Tuning a minibinder against a phage repressor protein

The target is phage repressor protein C from Nitrospirillum, a protein with helix-turn-helix and peptidase S24 domains. The sequence used here may cover just one domain. Its binding site is a largely hydrophobic surface of strands and loops, with a helix at one side.

Target sequence: MIIPTATASVTPRFMPVEGDSMEPTLRPGDLVAVVPVNSWCGPGLYALEVLPGALELFRCQSDYRGGIVLSRDNPRYSTRTVDQEWFLGALAAKVAGTLNLLDRQLLESRAP

The starting design, a 67-residue minibinder: SPYSGWISMSELLRRVGPDYVYFKFPDEDTVVVIMSRRRDDRRHAVVLRIPRRAFPSVLMEILKYFQ

Structure prediction before any mutation:
């Protein structure tokens, strides 16, 4: 019962992947498990609110000069670097896990 | 929730509708949850990979789903 210093348990939510920006890693119809965050939590996938009401997934890493490099896994999309203030203002969640759909029909409105 | 497009684990379970769930622990930081409507047919499974810290809440929802 006693869990010393362990990261507190979290309740994930599942965000649908829209568009092709993270292909081939994630495809439309996939889900990612996200945890709301309000600060930089290390490199990884983040959900950022680039425009009001519009969440997008970015692979984020530090440039080690005070900036954060935002990239997409789809090479058709460009990379850009933002400062910490911009990042924190856009930050909604970090991806903590993924859901792989081996049969996409199971989630697209068909019950067995 | 301020993230209106996101679904809960309970809603995910409702949409997938699994009859079978099992777990793999490939390393100390990862839990793999395999949800299937068919016994022993992983080609039609939904596979969820989550960090260990999310496992207690996910497990709780799975147990509720089968009660």
């Amino acid at each position: 019962m006693i869990i010393p210093t362990a990261t507190a348990s979290v309740t994930p939510r599942f965000m649908p992947v829209e568009g092709d920006s993270m292909e081939p890693t994630l495809r439309p119809g996939d889900l990612v498990a996200v945890v709301p965050v309000n600060s930089w939590c290390g490199p990884g996938l983040y959900a950022l609110e680039v425009l009001p009401g519009a969440l997008e997934l970015f692979r984020c890493q530090s440039d080690y000069r005070g900036g954060i490099v935002l990239s997409r896994d789809n090479p058709r999309y460009s990379t850009r670097t933002v400062d910490q203030e911009w990042f924190l203002g856009a930050l909604a969640a970090k991806v903590a896990g993924t859901l792989n759909l081996l049969d996409r029909q199971l989630l697209e409105s068909r019950a067995p | 929730s301020p993230y209106s497009g996101w679904i809960s684990m309970s809603e995910l379970l409702r949409r997938v509708g699994p009859d079978y769930v099992y777990f793999k622990f490939p390393d100390e930081d990862t839990v793999v949850v395999i949800m299937s409507r068919r016994r022993d047919d992983r080609r039609h499974a939904v596979v969820l990979r989550i960090p260990r810290r999310a496992f207690p809440s996910v497990l709780m929802e799975i147990l509720k789903y089968f009660q």

At the outset, the binder's third strand forms backbone hydrogen bonds with target Thr98 and Asn100. Its opening loop and first helix gather around target Phe14, while its second helix rests against target Val10, Thr11 and Pro12.

All structures are computed, and every effect reflects a prediction model's scoring of the interface rather than a measurement. Each variant adds mutations to the baseline, the best binder design up to that point.

The R49K variant leaves predicted affinity essentially unchanged. Binder Arg49, in the third strand, pairs with target Thr98 through its backbone, and lysine preserves both that hydrogen bond and the positive charge. Binder Val47 picks up a contact with target Leu102, but the starting design remains the baseline.

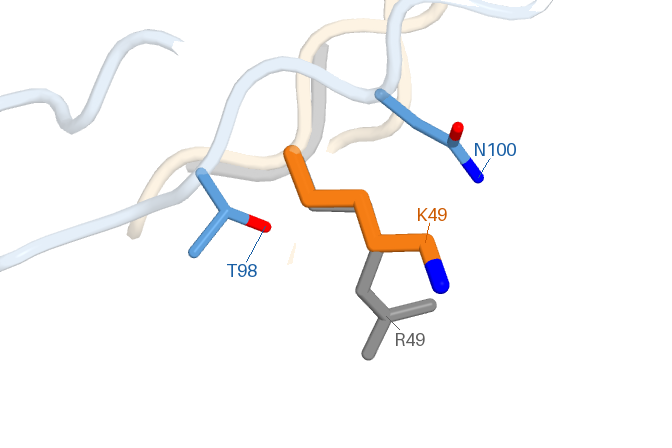
R49K beside target Thr98 and Asn100, with the old side chain in gray, the new one in orange and target residues in blue. The close-ups each come from a single predicted structure, whose polar contacts are dashed; the text goes by what most predictions agree on, which may be fewer bonds.

With R49V and I50F together, the binder is predicted to bind more weakly, and both are dropped. Binder Ile50 only grazes target Ala33, Ala96 and Gly97 in the baseline, and a phenylalanine may fit poorly in this part of the strand. The variant cannot be placed reliably on the target, however, so that is a guess.

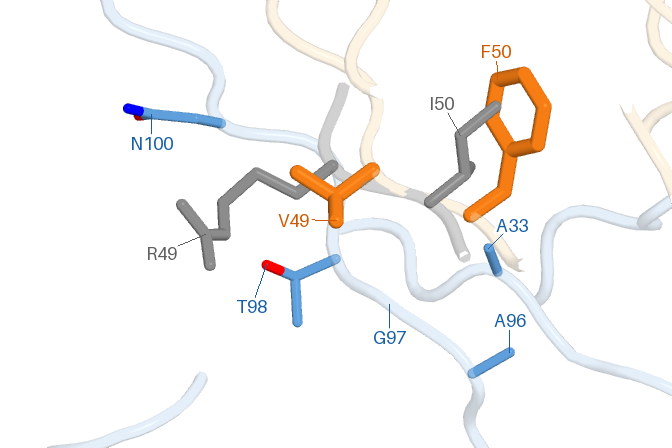
R49V and I50F with target Ala33, Ala96, Gly97, Thr98 and Asn100.

V46A, also in the third strand, raises predicted affinity sharply and becomes the baseline. Valine lies against target Leu99 and Leu101, while alanine here keeps only the latter contact. Binder Trp6 also loses touch with target Phe14. In return, binder Ala45 gains a backbone hydrogen bond with target Leu102, and binder Arg49 bonds to target Asn100. The smaller side chain probably lets the two chains settle closer and pair over a longer stretch.

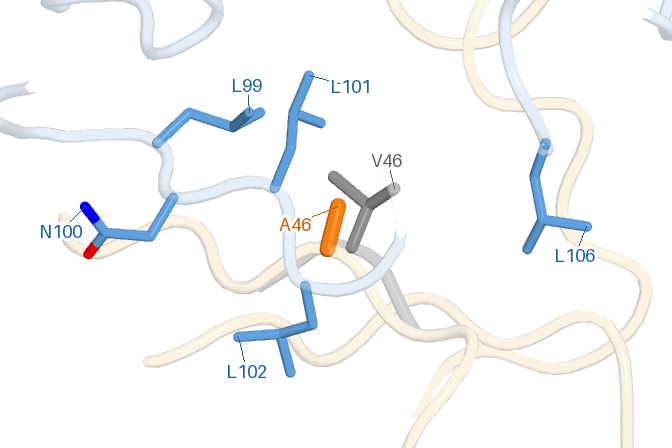
V46A among target Leu99, Asn100, Leu101, Leu102 and Leu106.

In the second helix, R53S is level with the baseline by the score and is not kept. Serine retains the backbone hydrogen bond to target Val10 but gives up arginine's packing against it. That packing may be dispensable, or offset by new contacts from binder Pro2 to target Glu49 and binder Ala45 to target Leu106.

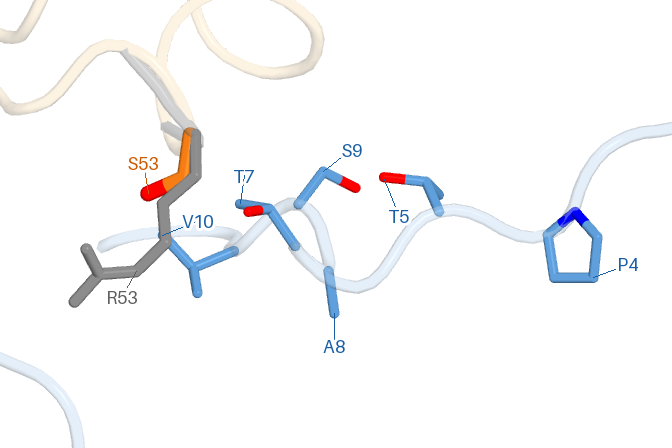
R53S near target Ala8, Ser9 and Val10.

Combining R42Y with R53D lowers predicted affinity, so the baseline stands. Binder position 42, in a loop, only brushes target Leu102 with either side chain. Binder Asp53 loses both the hydrogen bond and the packing with target Val10. Aspartate is a poor helix former in many settings and may disturb the local shape, though the two effects cannot be separated.

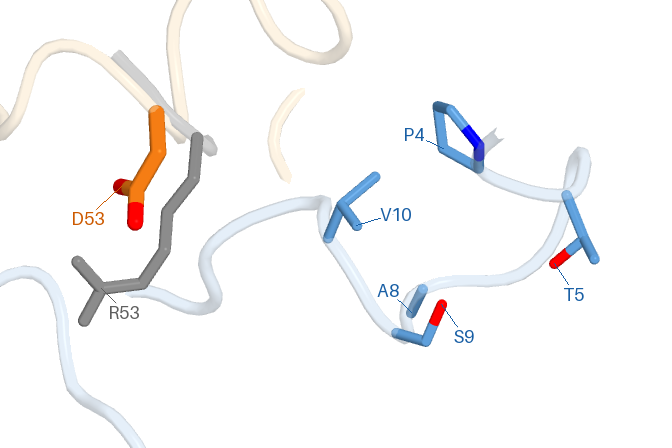
R53D with target Pro4, Thr5, Ala8, Ser9 and Val10.

P51N is predicted to destabilize the complex greatly and is discarded. Binder Pro51, at the end of the third strand, sits against target Ala96. Asparagine makes a backbone hydrogen bond there instead, but despite some new contacts elsewhere, binder Arg53 lets go of target Val10 and binder Ile7 leaves target Leu31. Proline's rigid ring plausibly sets the path from the strand into the second helix.

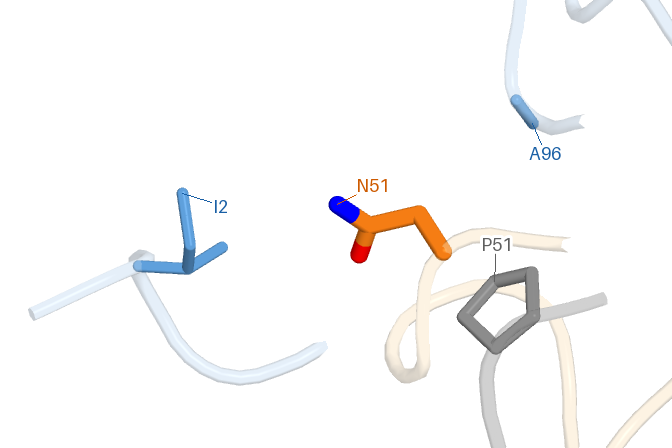
P51N alongside target Ile2 and Ala96.

The pair R14F and R53M is far inferior by the score, and neither is retained. Binder Arg14, in the first helix, has no consistent contact with the target, while binder Arg53 engages target Val10. The variant yields no dependable bound structure, so contacts cannot explain the loss.

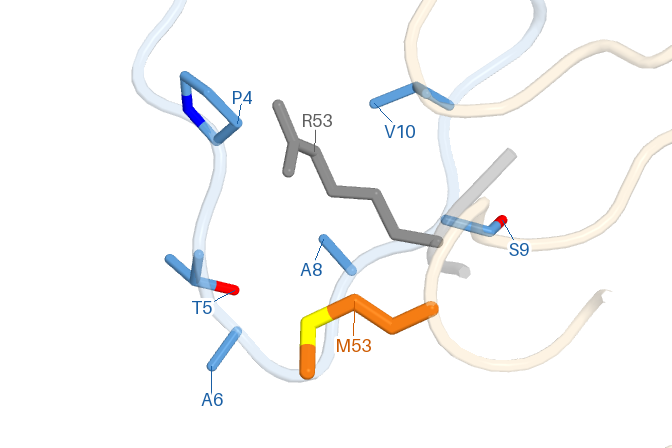
R53M, overlaid on the earlier design's pose, near target Ala8, Ser9 and Val10.

When Y3R and I7L enter the opening loop, predicted affinity rises, and both join the baseline. Binder position 3 trades tyrosine's packing against target Pro36 for a hydrogen bond from arginine to the backbone of target Ala92. Binder Leu7 stops packing against target Phe14 but keeps their backbone bond, still touches target Leu31, and adds a bond from its backbone to target Arg13. Binder Pro2 also meets target Gly53. The added hydrogen bonds may anchor the loop, but neither mutation can be credited alone.

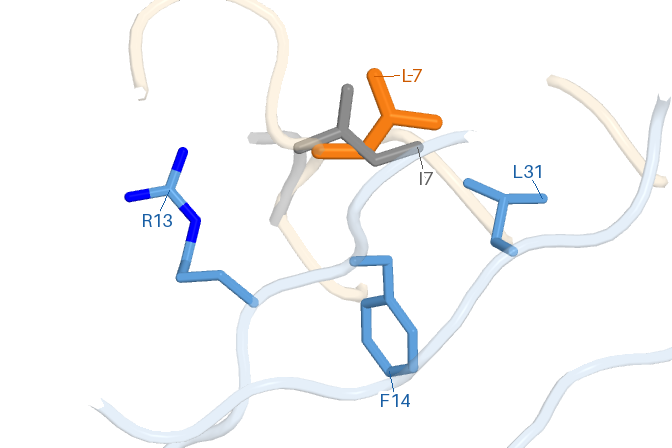
I7L next to target Arg13, Phe14 and Leu31.

A variant carrying R37L and L48I is predicted to bind much more weakly and is set aside. In a binder loop, Leu37 settles against target Leu106, which arginine hardly reaches. In the third strand, Ile48 touches target Phe14 and Leu99 just as leucine does. Farther off, binder Arg3 loses target Ala92 and binder Leu7 loses target Leu31. Isoleucine branches closer to the backbone and might shift the fit, but the local contacts do not explain so large a drop.

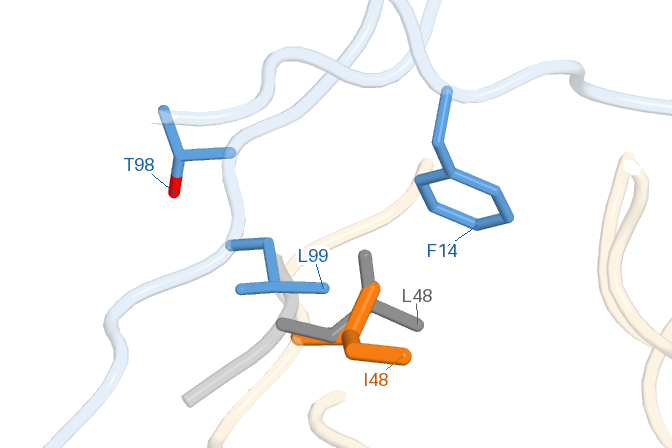
L48I with target Phe14, Thr98 and Leu99.

With V47S, predicted affinity falls, so valine stays. The third strand keeps its backbone hydrogen bond to target Asn100, and the visible loss is a distant one, between binder Leu7 and target Leu31. Valine favors strand geometry more than serine does, so it may help hold this edge in shape.

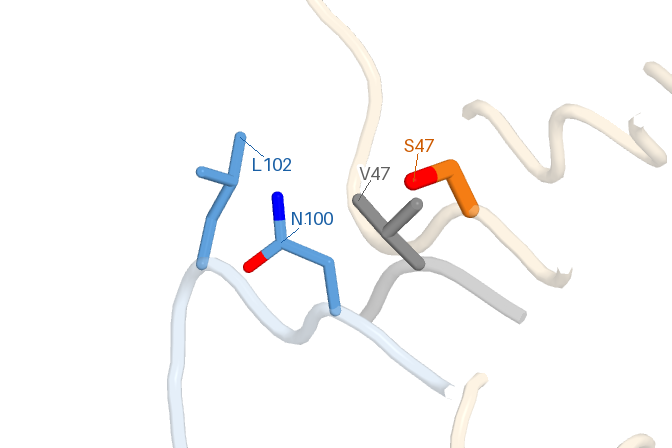
V47S beside target Asn100 and Leu102.

Together, A45P and A46F give a much lower predicted affinity, and both alanines remain. Proline has no backbone hydrogen to donate, and the bond from binder position 45 to target Leu102 disappears. Binder Phe46 reaches target Leu101 and Leu106, whereas this baseline's alanine touches target Leu99. Either proline or the added bulk could pry the chains apart, which would fit the earlier benefit of shrinking position 46.

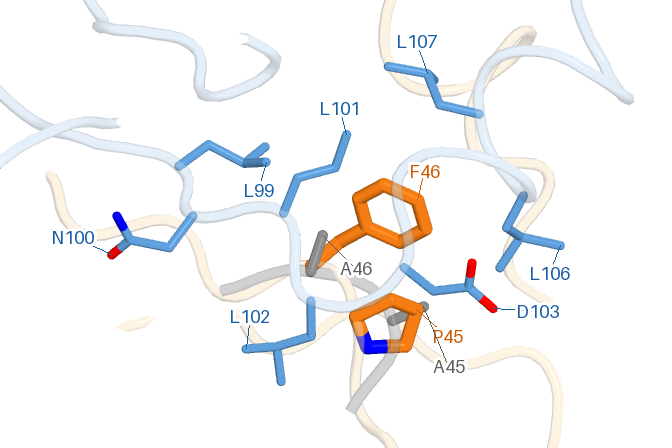
A45P and A46F along target Leu99 through Asp103, with Leu106 and Leu107.

R53E with M60R, both in the second helix, makes no appreciable difference to predicted affinity, and the baseline is unchanged. Binder Glu53 still leans on target Val10 without the backbone bond, and binder position 60 has no lasting target contact before or after. Negative charge at position 53 thus seems tolerable and is unlikely, by itself, to explain the aspartate variant.

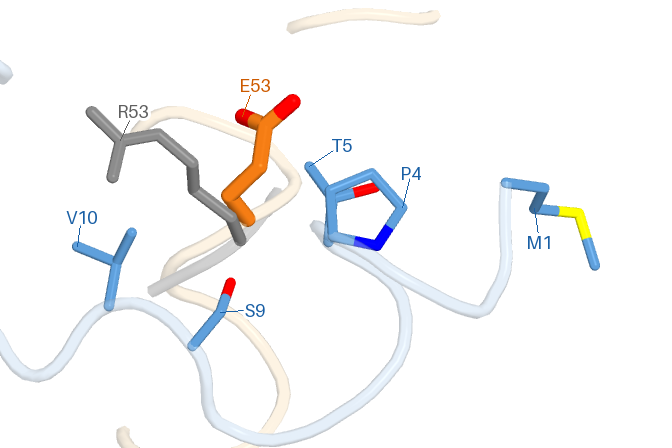
R53E near target Pro4, Thr5, Ser9 and Val10.

The S57G mutation is predicted to destabilize the complex and is not adopted. Binder Ser57 hydrogen bonds to the backbone of target Val10 and rests against target Thr11. Glycine loses the bond and scarcely reaches the threonine. Binder Arg53 also parts from target Val10, and binder Leu7 from target Leu31. Removing the hydroxyl while making the helix more flexible probably loosens this side of the interface.

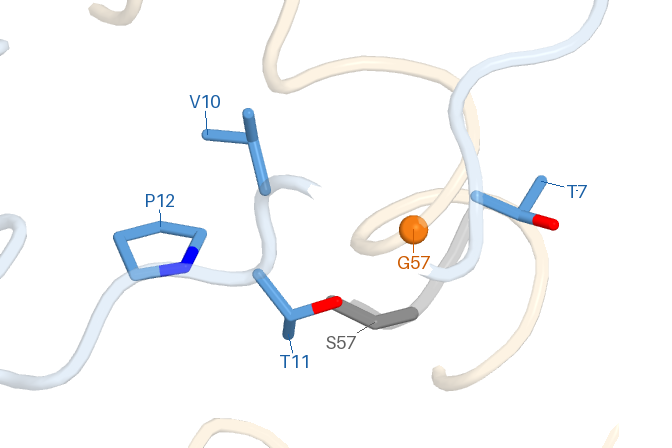
S57G facing target Thr7, Val10, Thr11 and Pro12.

For D19K plus M35E, predicted affinity falls steeply, and neither carries forward. Binder position 19, in the first strand, makes no regular target contact in either form. In the second strand, Met35 lightly touches target Leu99, and glutamate loses even that, although binder Val16 gains a contact with target Leu107. A charge beside this greasy patch may be costly, but the charge reversal at position 19 could also affect the binder's fold.

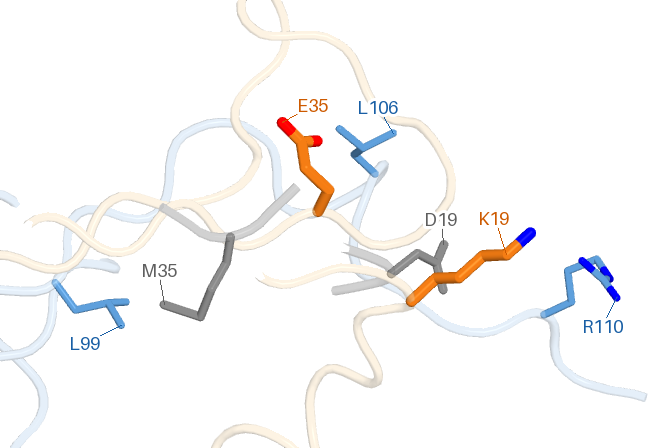
D19K and M35E with target Leu99, Leu106 and Arg110.

The combination of L7P and A45Q is markedly inferior by the score, leaving the baseline in place. Binder Pro7 keeps the backbone bond with target Phe14 and packs against it, but loses the bond to target Arg13. Binder Arg3 also releases target Ala92. Binder Gln45 still pairs with target Leu102. New packing elsewhere, including binder Trp6 against target Phe14, does not compensate. Proline may distort the opening loop, though glutamine's extra bulk could contribute too.

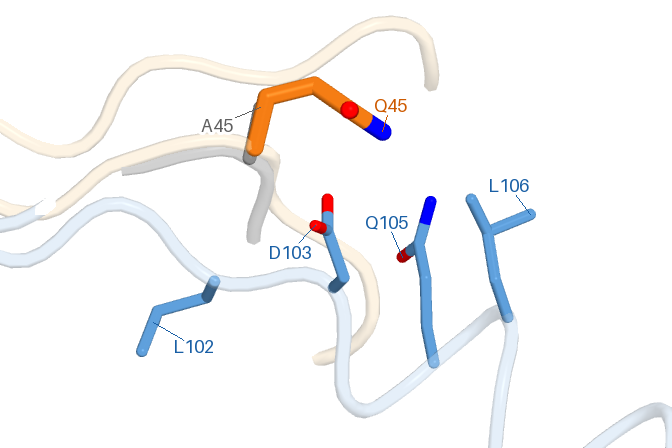
A45Q beside target Leu102, Asp103, Gln105 and Leu106.

With R3F and S57I, the design is predicted to bind more weakly, and the pair is dropped. Binder Phe3 lies against target Ala92, and binder Ile57 against target Ser9 and Thr11, but each gives up a hydrogen bond to the target backbone. Binder Leu7 also loses target Leu31. Hydrophobic contact appears to be a poor substitute for a polar bond in at least one of these places.

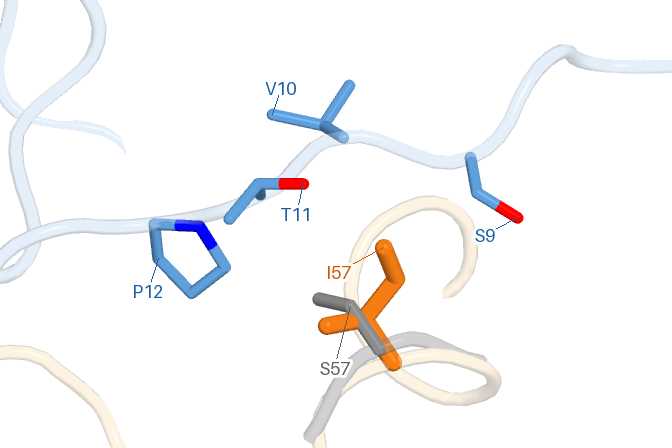
S57I against target Ser9, Val10, Thr11 and Pro12.

Introducing M35F and A54F gives a design predicted to bind more tightly, which becomes the baseline. Binder Phe35 packs against target Leu99, which methionine only skims. In the second helix, Ala54 touches just target Pro12, while phenylalanine also reaches target Val10, Val35 and Ala96. The binder gains contacts with target Leu31, Leu102 and Leu107 as well, although its Arg53 leaves target Val10. The rings seem to fill unused hydrophobic space, but their separate contributions are unknown.

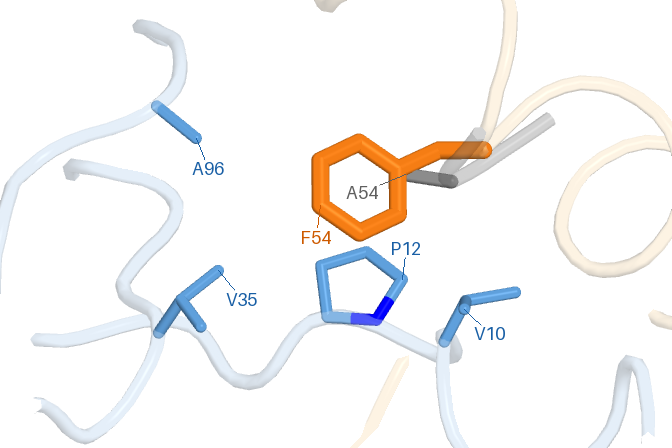
A54F among target Val10, Pro12, Val35 and Ala96.

P51L sends predicted affinity far lower, so proline is retained. In the baseline it still rests against target Ala96, while the leucine variant has no trustworthy placement from which to read contacts. With polar and hydrophobic replacements both faring badly, proline's compact shape or backbone constraint is probably what matters.

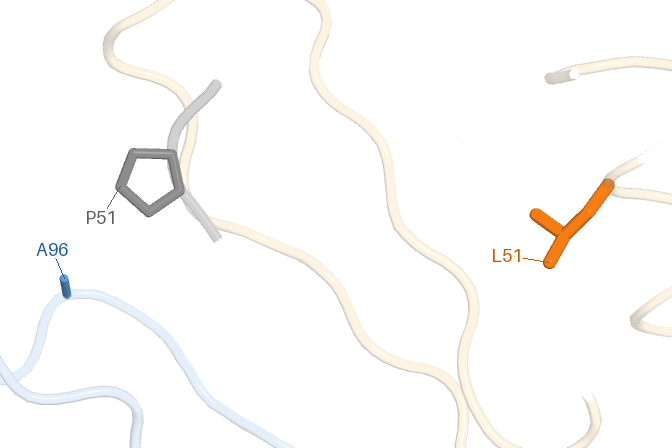
P51L, overlaid on the earlier design's pose, beside target Ala96.

The best design overall carries Y3R, I7L, M35F, V46A and A54F. Its predicted affinity is far higher than that of the starting design, and its interface is modelled with confidence.

Final sequence: SPRSGWLSMSELLRRVGPDYVYFKFPDEDTVVVIFSRRRDDRRHAAVLRIPRRFFPSVLMEILKYFQ

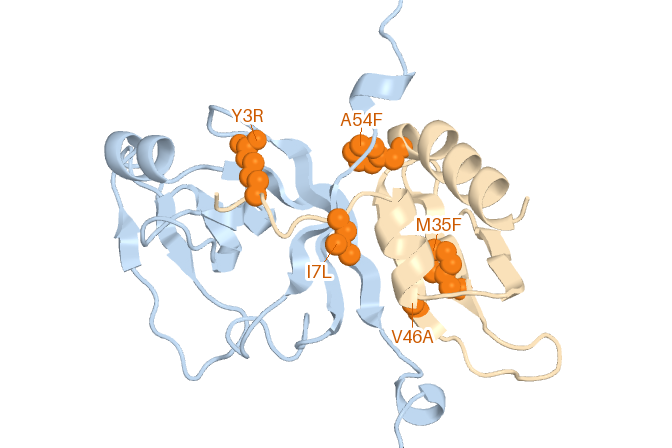
The whole final complex, with the target in pale blue, the binder in pale orange and side chains that differ from the start as orange spheres.

Against this target, the predictions favor a binder strand that pairs with the backbone from target Thr98 to Asp103, using binder positions 45, 47 and 49. The clearest single gain comes from a small side chain, alanine, at position 46. Valine is preferred over serine at 47, arginine or lysine suits 49, and proline is strongly favored at 51.

Around that strand, the predictions favor hydrophobic cover with polar anchors at the edges. Binder Trp6, Leu7, Met9, Leu12, Phe35 and Leu48 cover the surface around target Phe14, Leu31 and Leu99, and binder Phe54 fills the space by target Pro12 and Val35. Arginine at binder position 3 and serine at 57 are the preferred edge residues, although the final model shows serine only packing against target Thr11. Binder position 53 accepts some polar replacements. The predictions argue against replacing Pro51 or putting glycine at 57 and, less certainly because the mutations come in pairs, against bulk at 46, charge at 35 and proline at 7 or 45.